User: What surface does the binder cover on this DUF3240 family protein from Sulfuricurvum sp.?

Target: MTQERQLITIIVTPNIEETIVDWLLEKPGVDRFVSYQVKSYNKDHSGYSPLERVTGWKRKTALRVLFPSEQMPEVIRELKLNFANSGIYYRVTPFLDDGII

Starting binder: SKLKKQIEQTKIIINTLEKILGVLLDEHDELKSSGKGSKEEIEEVEAQIAAVTKILLKLQDQLDELYFQYRKQKMEERKENHQ

Structure prediction before any mutation:
Amino acid sequence: MTQERQLITIIVTPNIEETIVDWLLEKPGVDRFVSYQVKSYNKDHSGYSPLERVTGWKRKTALRVLFPSEQMPEVIRELKLNFANSGIYYRVTPFLDDGII
Amino acid sequence: SKLKKQIEQTKIIINTLEKILGVLLDEHDELKSSGKGSKEEIEEVEAQIAAVTKILLKLQDQLDELYFQYRKQKMEERKENHQ
Repeated sequence: MTQERQLITIIVTPNIEETIVDWLLEKPGVDRFVSYQVKSYNKDHSGYSPLERVTGWKRKTALRVLFPSEQMPEVIRELKLNFANSGIYYRVTPFLDDGII
Repeated sequence: SKLKKQIEQTKIIINTLEKILGVLLDEHDELKSSGKGSKEEIEEVEAQIAAVTKILLKLQDQLDELYFQYRKQKMEERKENHQ
């Protein structure tokens, strides 16, 4: 049995987080997702703010959302269309199981 | 809303302190590269950089909390509108 769901991780800057969250909340079939703060380390420091030059990392948010595997191509297409040129990084990983006890 | 105003005010303060930190970093670079900076001058600028950095990190944490409260408020408003 192949996996029926996939996990997409979306890493965004804080300035577009609100818009991504609004998009996810309006998307049918998304009952829950989580977000958490991350430190993004780049070898290329061009465009770092003064604070980032001191700390060595960019403050970003990771969003983790489950989708049925068959929906993921359309999710990615919508992400690219709605948020083109936003500097978003994403990755998709397989997911075995979830539940609420 | 009150939360939106607090968010914008916090962002303005952060932007101002980011500019101040940029000036301090430029001053630090000049003192070090010129060879003309005294030990005391360099140490004073480094202390100022550390102090402003600490303040900026606290403000960023505060901004994150304000965004969390704002998103929570928006989620509750959506649930009420669907009832």

Reply: Its two helices cover an acidic helical stretch of the target, E17 to E26, a largely nonpolar patch at P50, L51 and V54, and nearby strand residues Q37 and R59. Every structure and binding effect here is computed, not measured.

User: What does the binder replacement R71Y do in round one?

Reply: It scores level with the start, which remains the incumbent. On the second helix, tyrosine trades a salt bridge to target E17 for a hydrogen bond and reaches target F33. Salt bridges come and go elsewhere, perhaps balancing out.

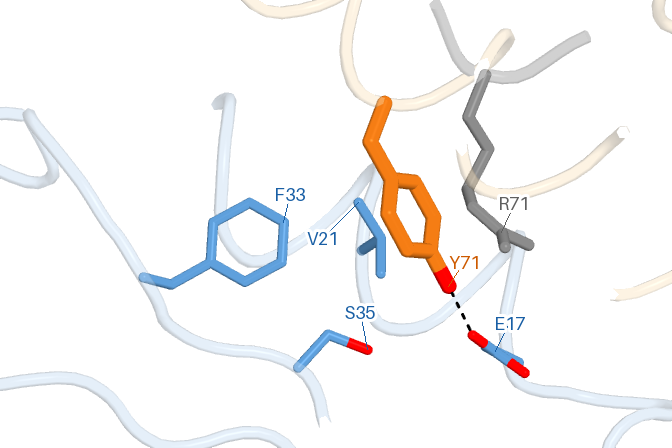
R71Y near target E17, V21, F33 and S35, with the old side chain gray, the new orange and target residues blue. The close-ups each come from a single predicted structure, whose polar contacts are dashed; only those that persist from model to model count as bonds in the text.

User: And E18F, D64S and Y70F together?

Reply: That design is predicted to bind far worse. On the first helix, binder F18 cannot keep glutamate's hydrogen bonds to target S49 and the L51 backbone. S64 loses the salt bridge to target R59, while F70 still touches target E18. Lost polar pairing is a plausible cause, though no replacement is isolated.

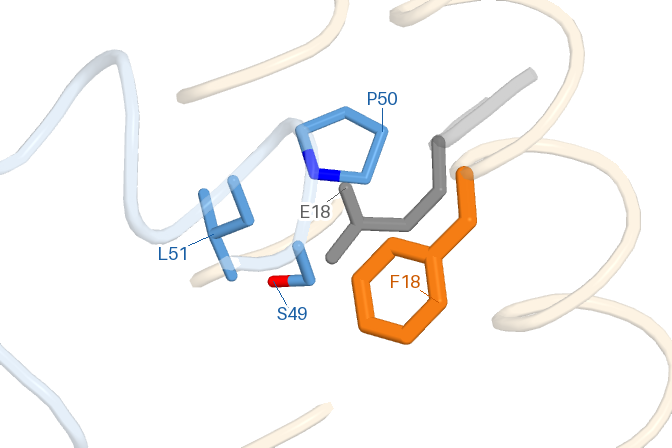
Binder E18F beside target S49, P50 and L51.

User: What about Q60Y with Y70K?

Reply: The pair scores above the incumbent and takes its place. Glutamine lay against target R59 alone, whereas the broader ring also covers target L51. K70 adds a salt bridge to target E18. Either could help.

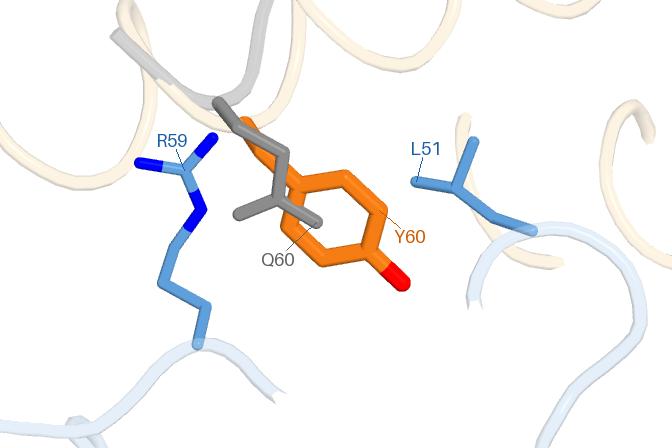
Q60Y with target L51 and R59.

User: Next, L56F and Y60S?

Reply: A much weaker binder is expected. F56 meets target L51 as leucine did, but little serine only grazes target L51 and R59. Binder E18 also loses its hydrogen bonds. Removing the ring may leave this patch poorly covered.

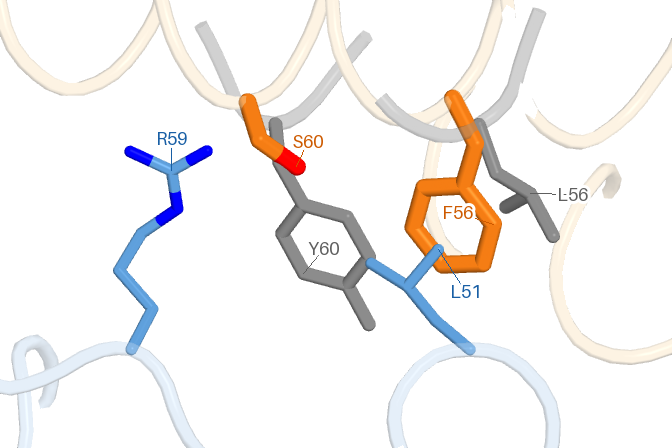
Y60S and L56F near target L51 and R59.

User: How do Y60E and K70Y fare?

Reply: They score below the incumbent. E60 touches target R59 without forming a salt bridge and leaves target L51. Y70 offers target E18 a hydrogen bond in place of a charge pair. The blame could lie with either.

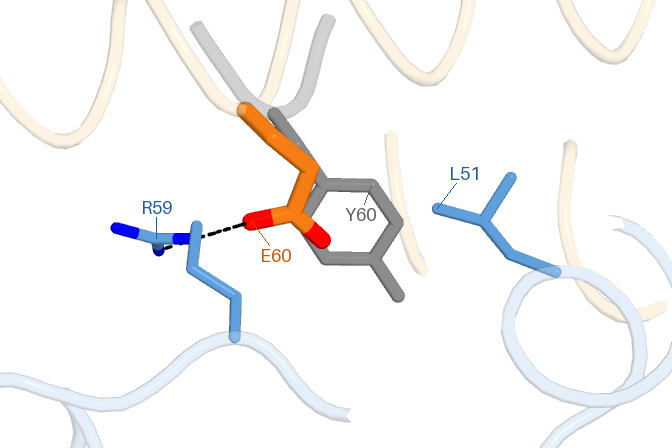
Y60E alongside target L51 and R59.

User: What if R71Y is made on the present incumbent?

Reply: This time it is predicted to bind better, and it is kept. Tyrosine again replaces the salt bridge to target E17 with a hydrogen bond, and rests against target V21 and F33, nonpolar partners suited to a ring. Binder Y60 also reaches target P14. The contrast with round one suggests that the benefit depends on the residues at binder 60 and 70.

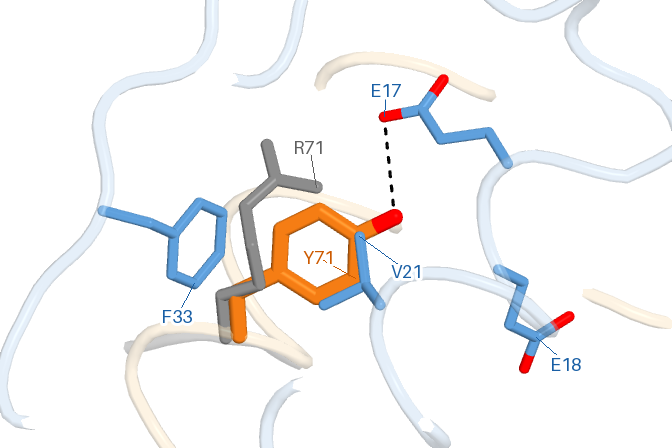
R71Y with target E17, E18, V21 and F33, the old binder laid onto the new pose.

User: And Y67K, a turn earlier on that helix?

Reply: The score is essentially unchanged, so the incumbent stays. Lysine preserves tyrosine's hydrogen bond to the target P14 backbone and its contact with target E17 and E18. It adds a salt bridge to E17, possibly offset by binder K70 losing one to target D22.

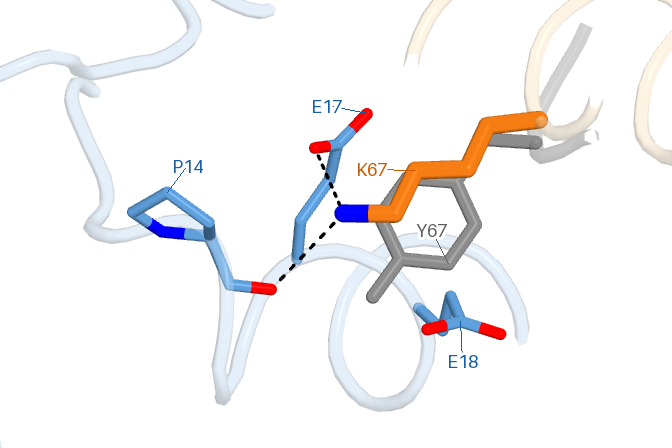
Y67K beside target P14, E17 and E18.

User: Does E18D in the binder matter?

Reply: It is predicted to bind about as well, and is not adopted. The shorter acid retains the hydrogen bond to the target L51 backbone and touches target P50, so either length seems adequate.

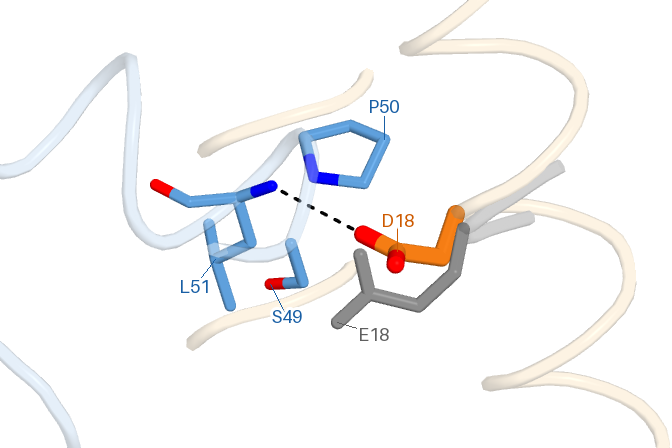
Binder E18D near target S49, P50 and L51.

User: What comes of L56M?

Reply: It too scores on a par with the incumbent, which stands. Methionine leans on target L51 as leucine does, one greasy side chain apparently serving for another.

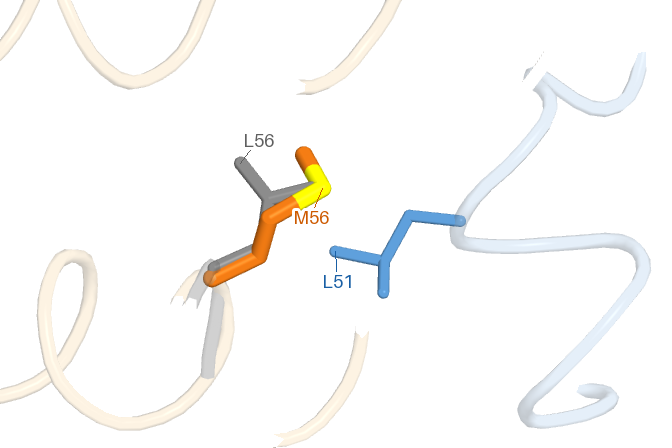
L56M against target L51.

User: How about K11N, I49M and T53Y?

Reply: Together they score far below the incumbent. N11 forfeits the salt bridge to target E18, M49 loses a faint touch on target V54, and Y53 keeps V54 but leaves target L51. The lost charge may matter, but its share cannot be separated.

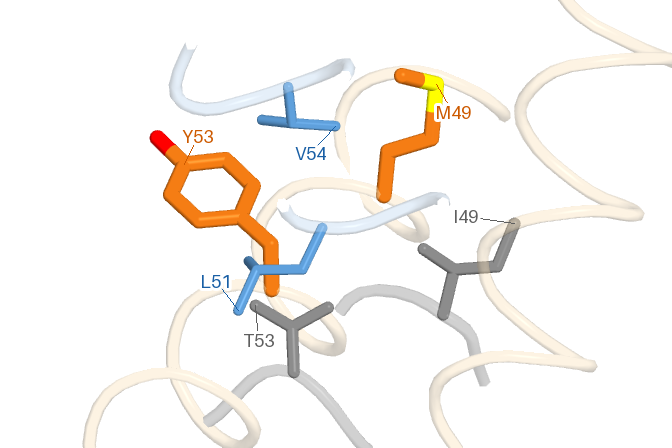
T53Y and I49M near target L51 and V54.

User: What does K70Y do alone?

Reply: It is expected to make a weaker binder. Lysine forms salt bridges with target E18 and D22, while tyrosine touches and hydrogen bonds to D22 only. Binder K74 also loses its bridge to D22. With these neighbors, lysine seems the better match for the acids.

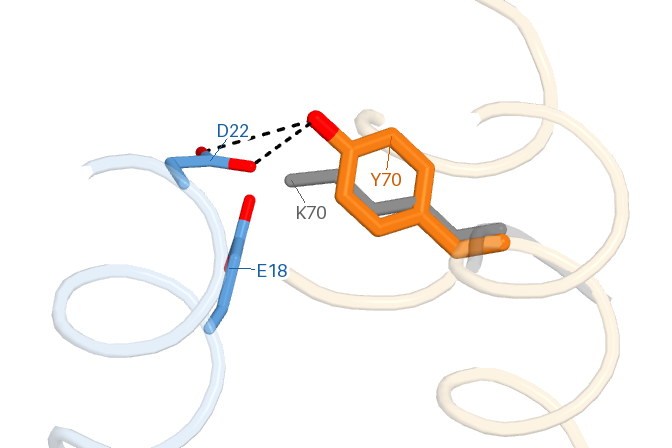
K70Y with target E18 and D22.

User: And K70R?

Reply: This is also predicted to bind worse. Arginine pairs with target E18 but not D22, and binder Y71 slips off target F33. Positive charge alone appears insufficient.

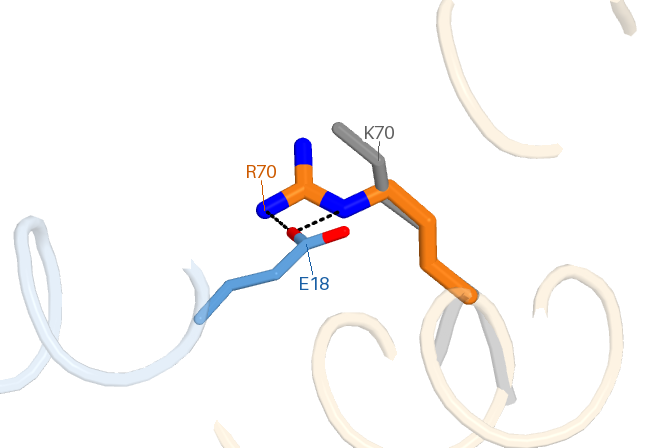
K70R beside target E18, the old binder laid onto the new pose.

User: What happens with L63M?

Reply: It scores below the incumbent. Leucine only brushes target P14, and methionine makes no lasting contact. Binder Y60 and Y67 also lose their hold on P14, so leucine may act by supporting those rings.

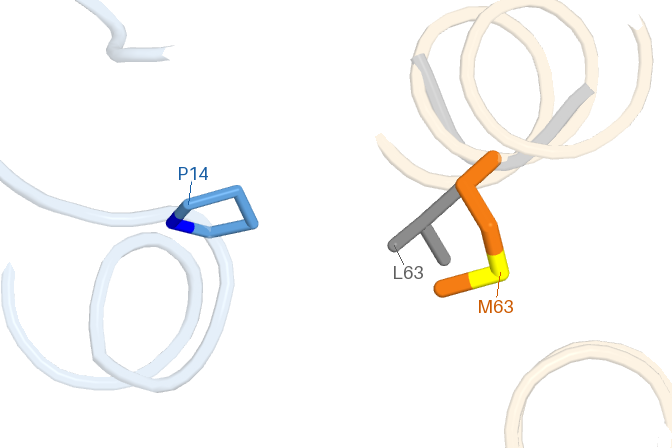
L63M near target P14.

User: And D26N, on the first helix?

Reply: No real change in binding is predicted, and the incumbent remains. Both side chains merely skim target R53, so this charge seems to matter little.

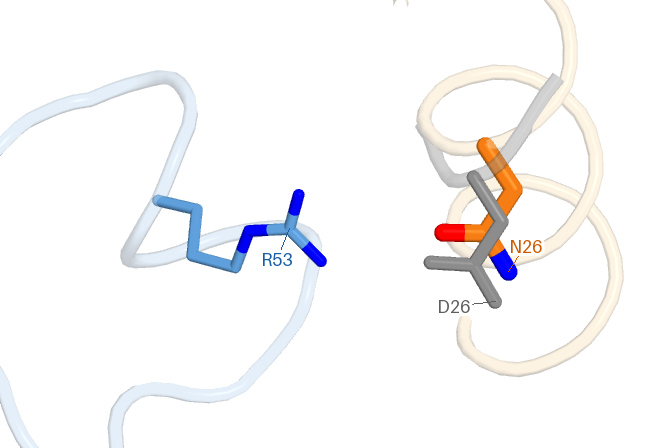
D26N near target R53.

User: What about K70Y with R78H?

Reply: The expectation is a weaker binder. Y70 again gives up lysine's salt bridges. The shorter H78 loses arginine's hydrogen bonds to the backbone of target L25 and V30. Since K70Y alone also scores lower, histidine's own cost is unclear.

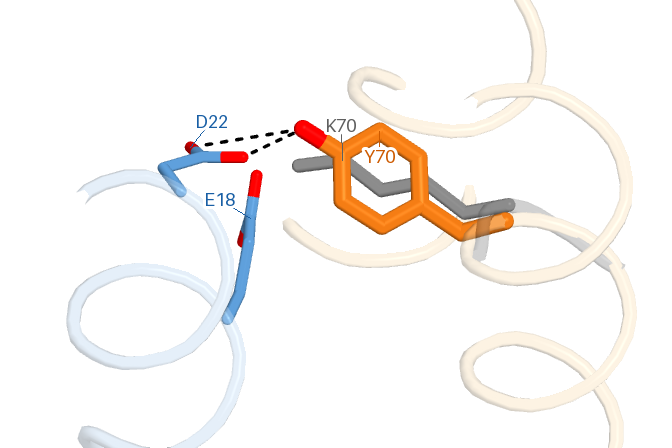
K70Y next to target E18 and D22.

User: And K70Y with Y67F and K74L?

Reply: This combination is predicted to bind better and becomes the incumbent. F67 loses the backbone hydrogen bond but lies across target P14, E17 and E18. Y70 now covers both target E18 and D22, hydrogen bonding to D22. L74 drops the salt bridge to D22 and keeps nonpolar target L25, while binder K4 pairs with D22. A snugger nonpolar face may outweigh the lost charges. Because K70Y alone scores lower, the gain seems to need one or both companions.

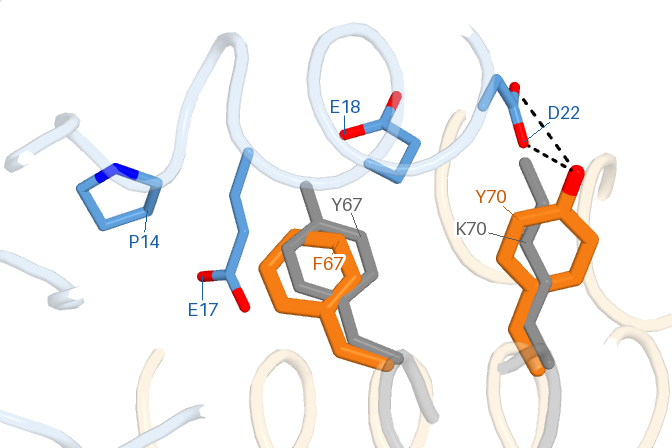
Y67F and K70Y with target P14, E17, E18 and D22.

User: What does K11E do?

Reply: It is predicted to bind far worse. On the first helix, lysine hydrogen bonds to the target N15 backbone and forms a salt bridge with target E18. Glutamate does neither, hardly reaching target P14, and is probably repelled by the acidic surface.

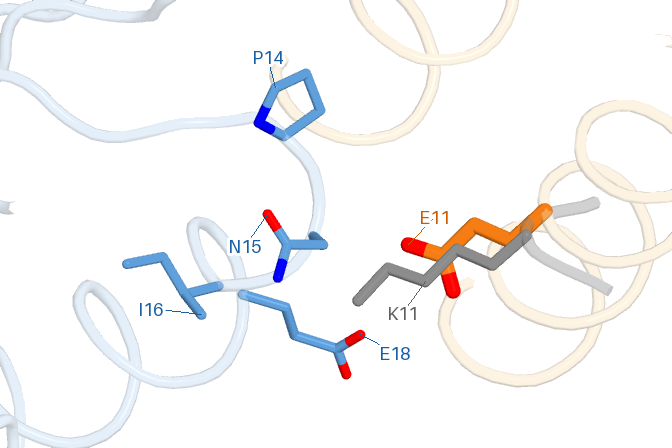
K11E near target P14, N15, I16 and E18.

User: Which design comes out best overall?

Reply: The one from round sixteen, predicted to bind far better than the start, with a confidently modelled interface. It carries Q60Y, Y67F, R71Y and K74L, with position 70 back at tyrosine.

Final binder: SKLKKQIEQTKIIINTLEKILGVLLDEHDELKSSGKGSKEEIEEVEAQIAAVTKILLKLYDQLDELFFQYYKQLMEERKENHQ

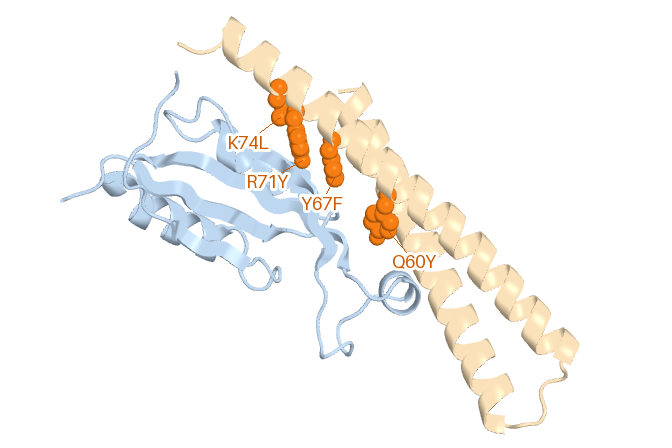
The final complex, target pale blue and binder pale orange, with side chains that differ from the start as orange spheres.

User: So what does this target want from a binder?

Reply: The predictions favor aromatic rings along the second helix: binder 60 over target P14, L51 and R59, 67 over P14, E17 and E18, and 71 against V21 and F33. Binder 70 favors lysine beside Y67 and K74, but tyrosine works with F67 and L74. Binder leucines 21, 25, 56 and 57 cover the target's patch around L51 and V54, with methionine tolerated at 56.

Around these, the predictions favor lysine at binder 11 for target E18, and an acid of either length at binder 18 for the target L51 backbone. The best design also retains D61 for target R59 and R78 for the backbone of target L25 and V30.

They disfavor glutamate at binder 11, methionine at 63, arginine at 70 and, less certainly because other replacements came along, serine or glutamate at 60 and phenylalanine at 18.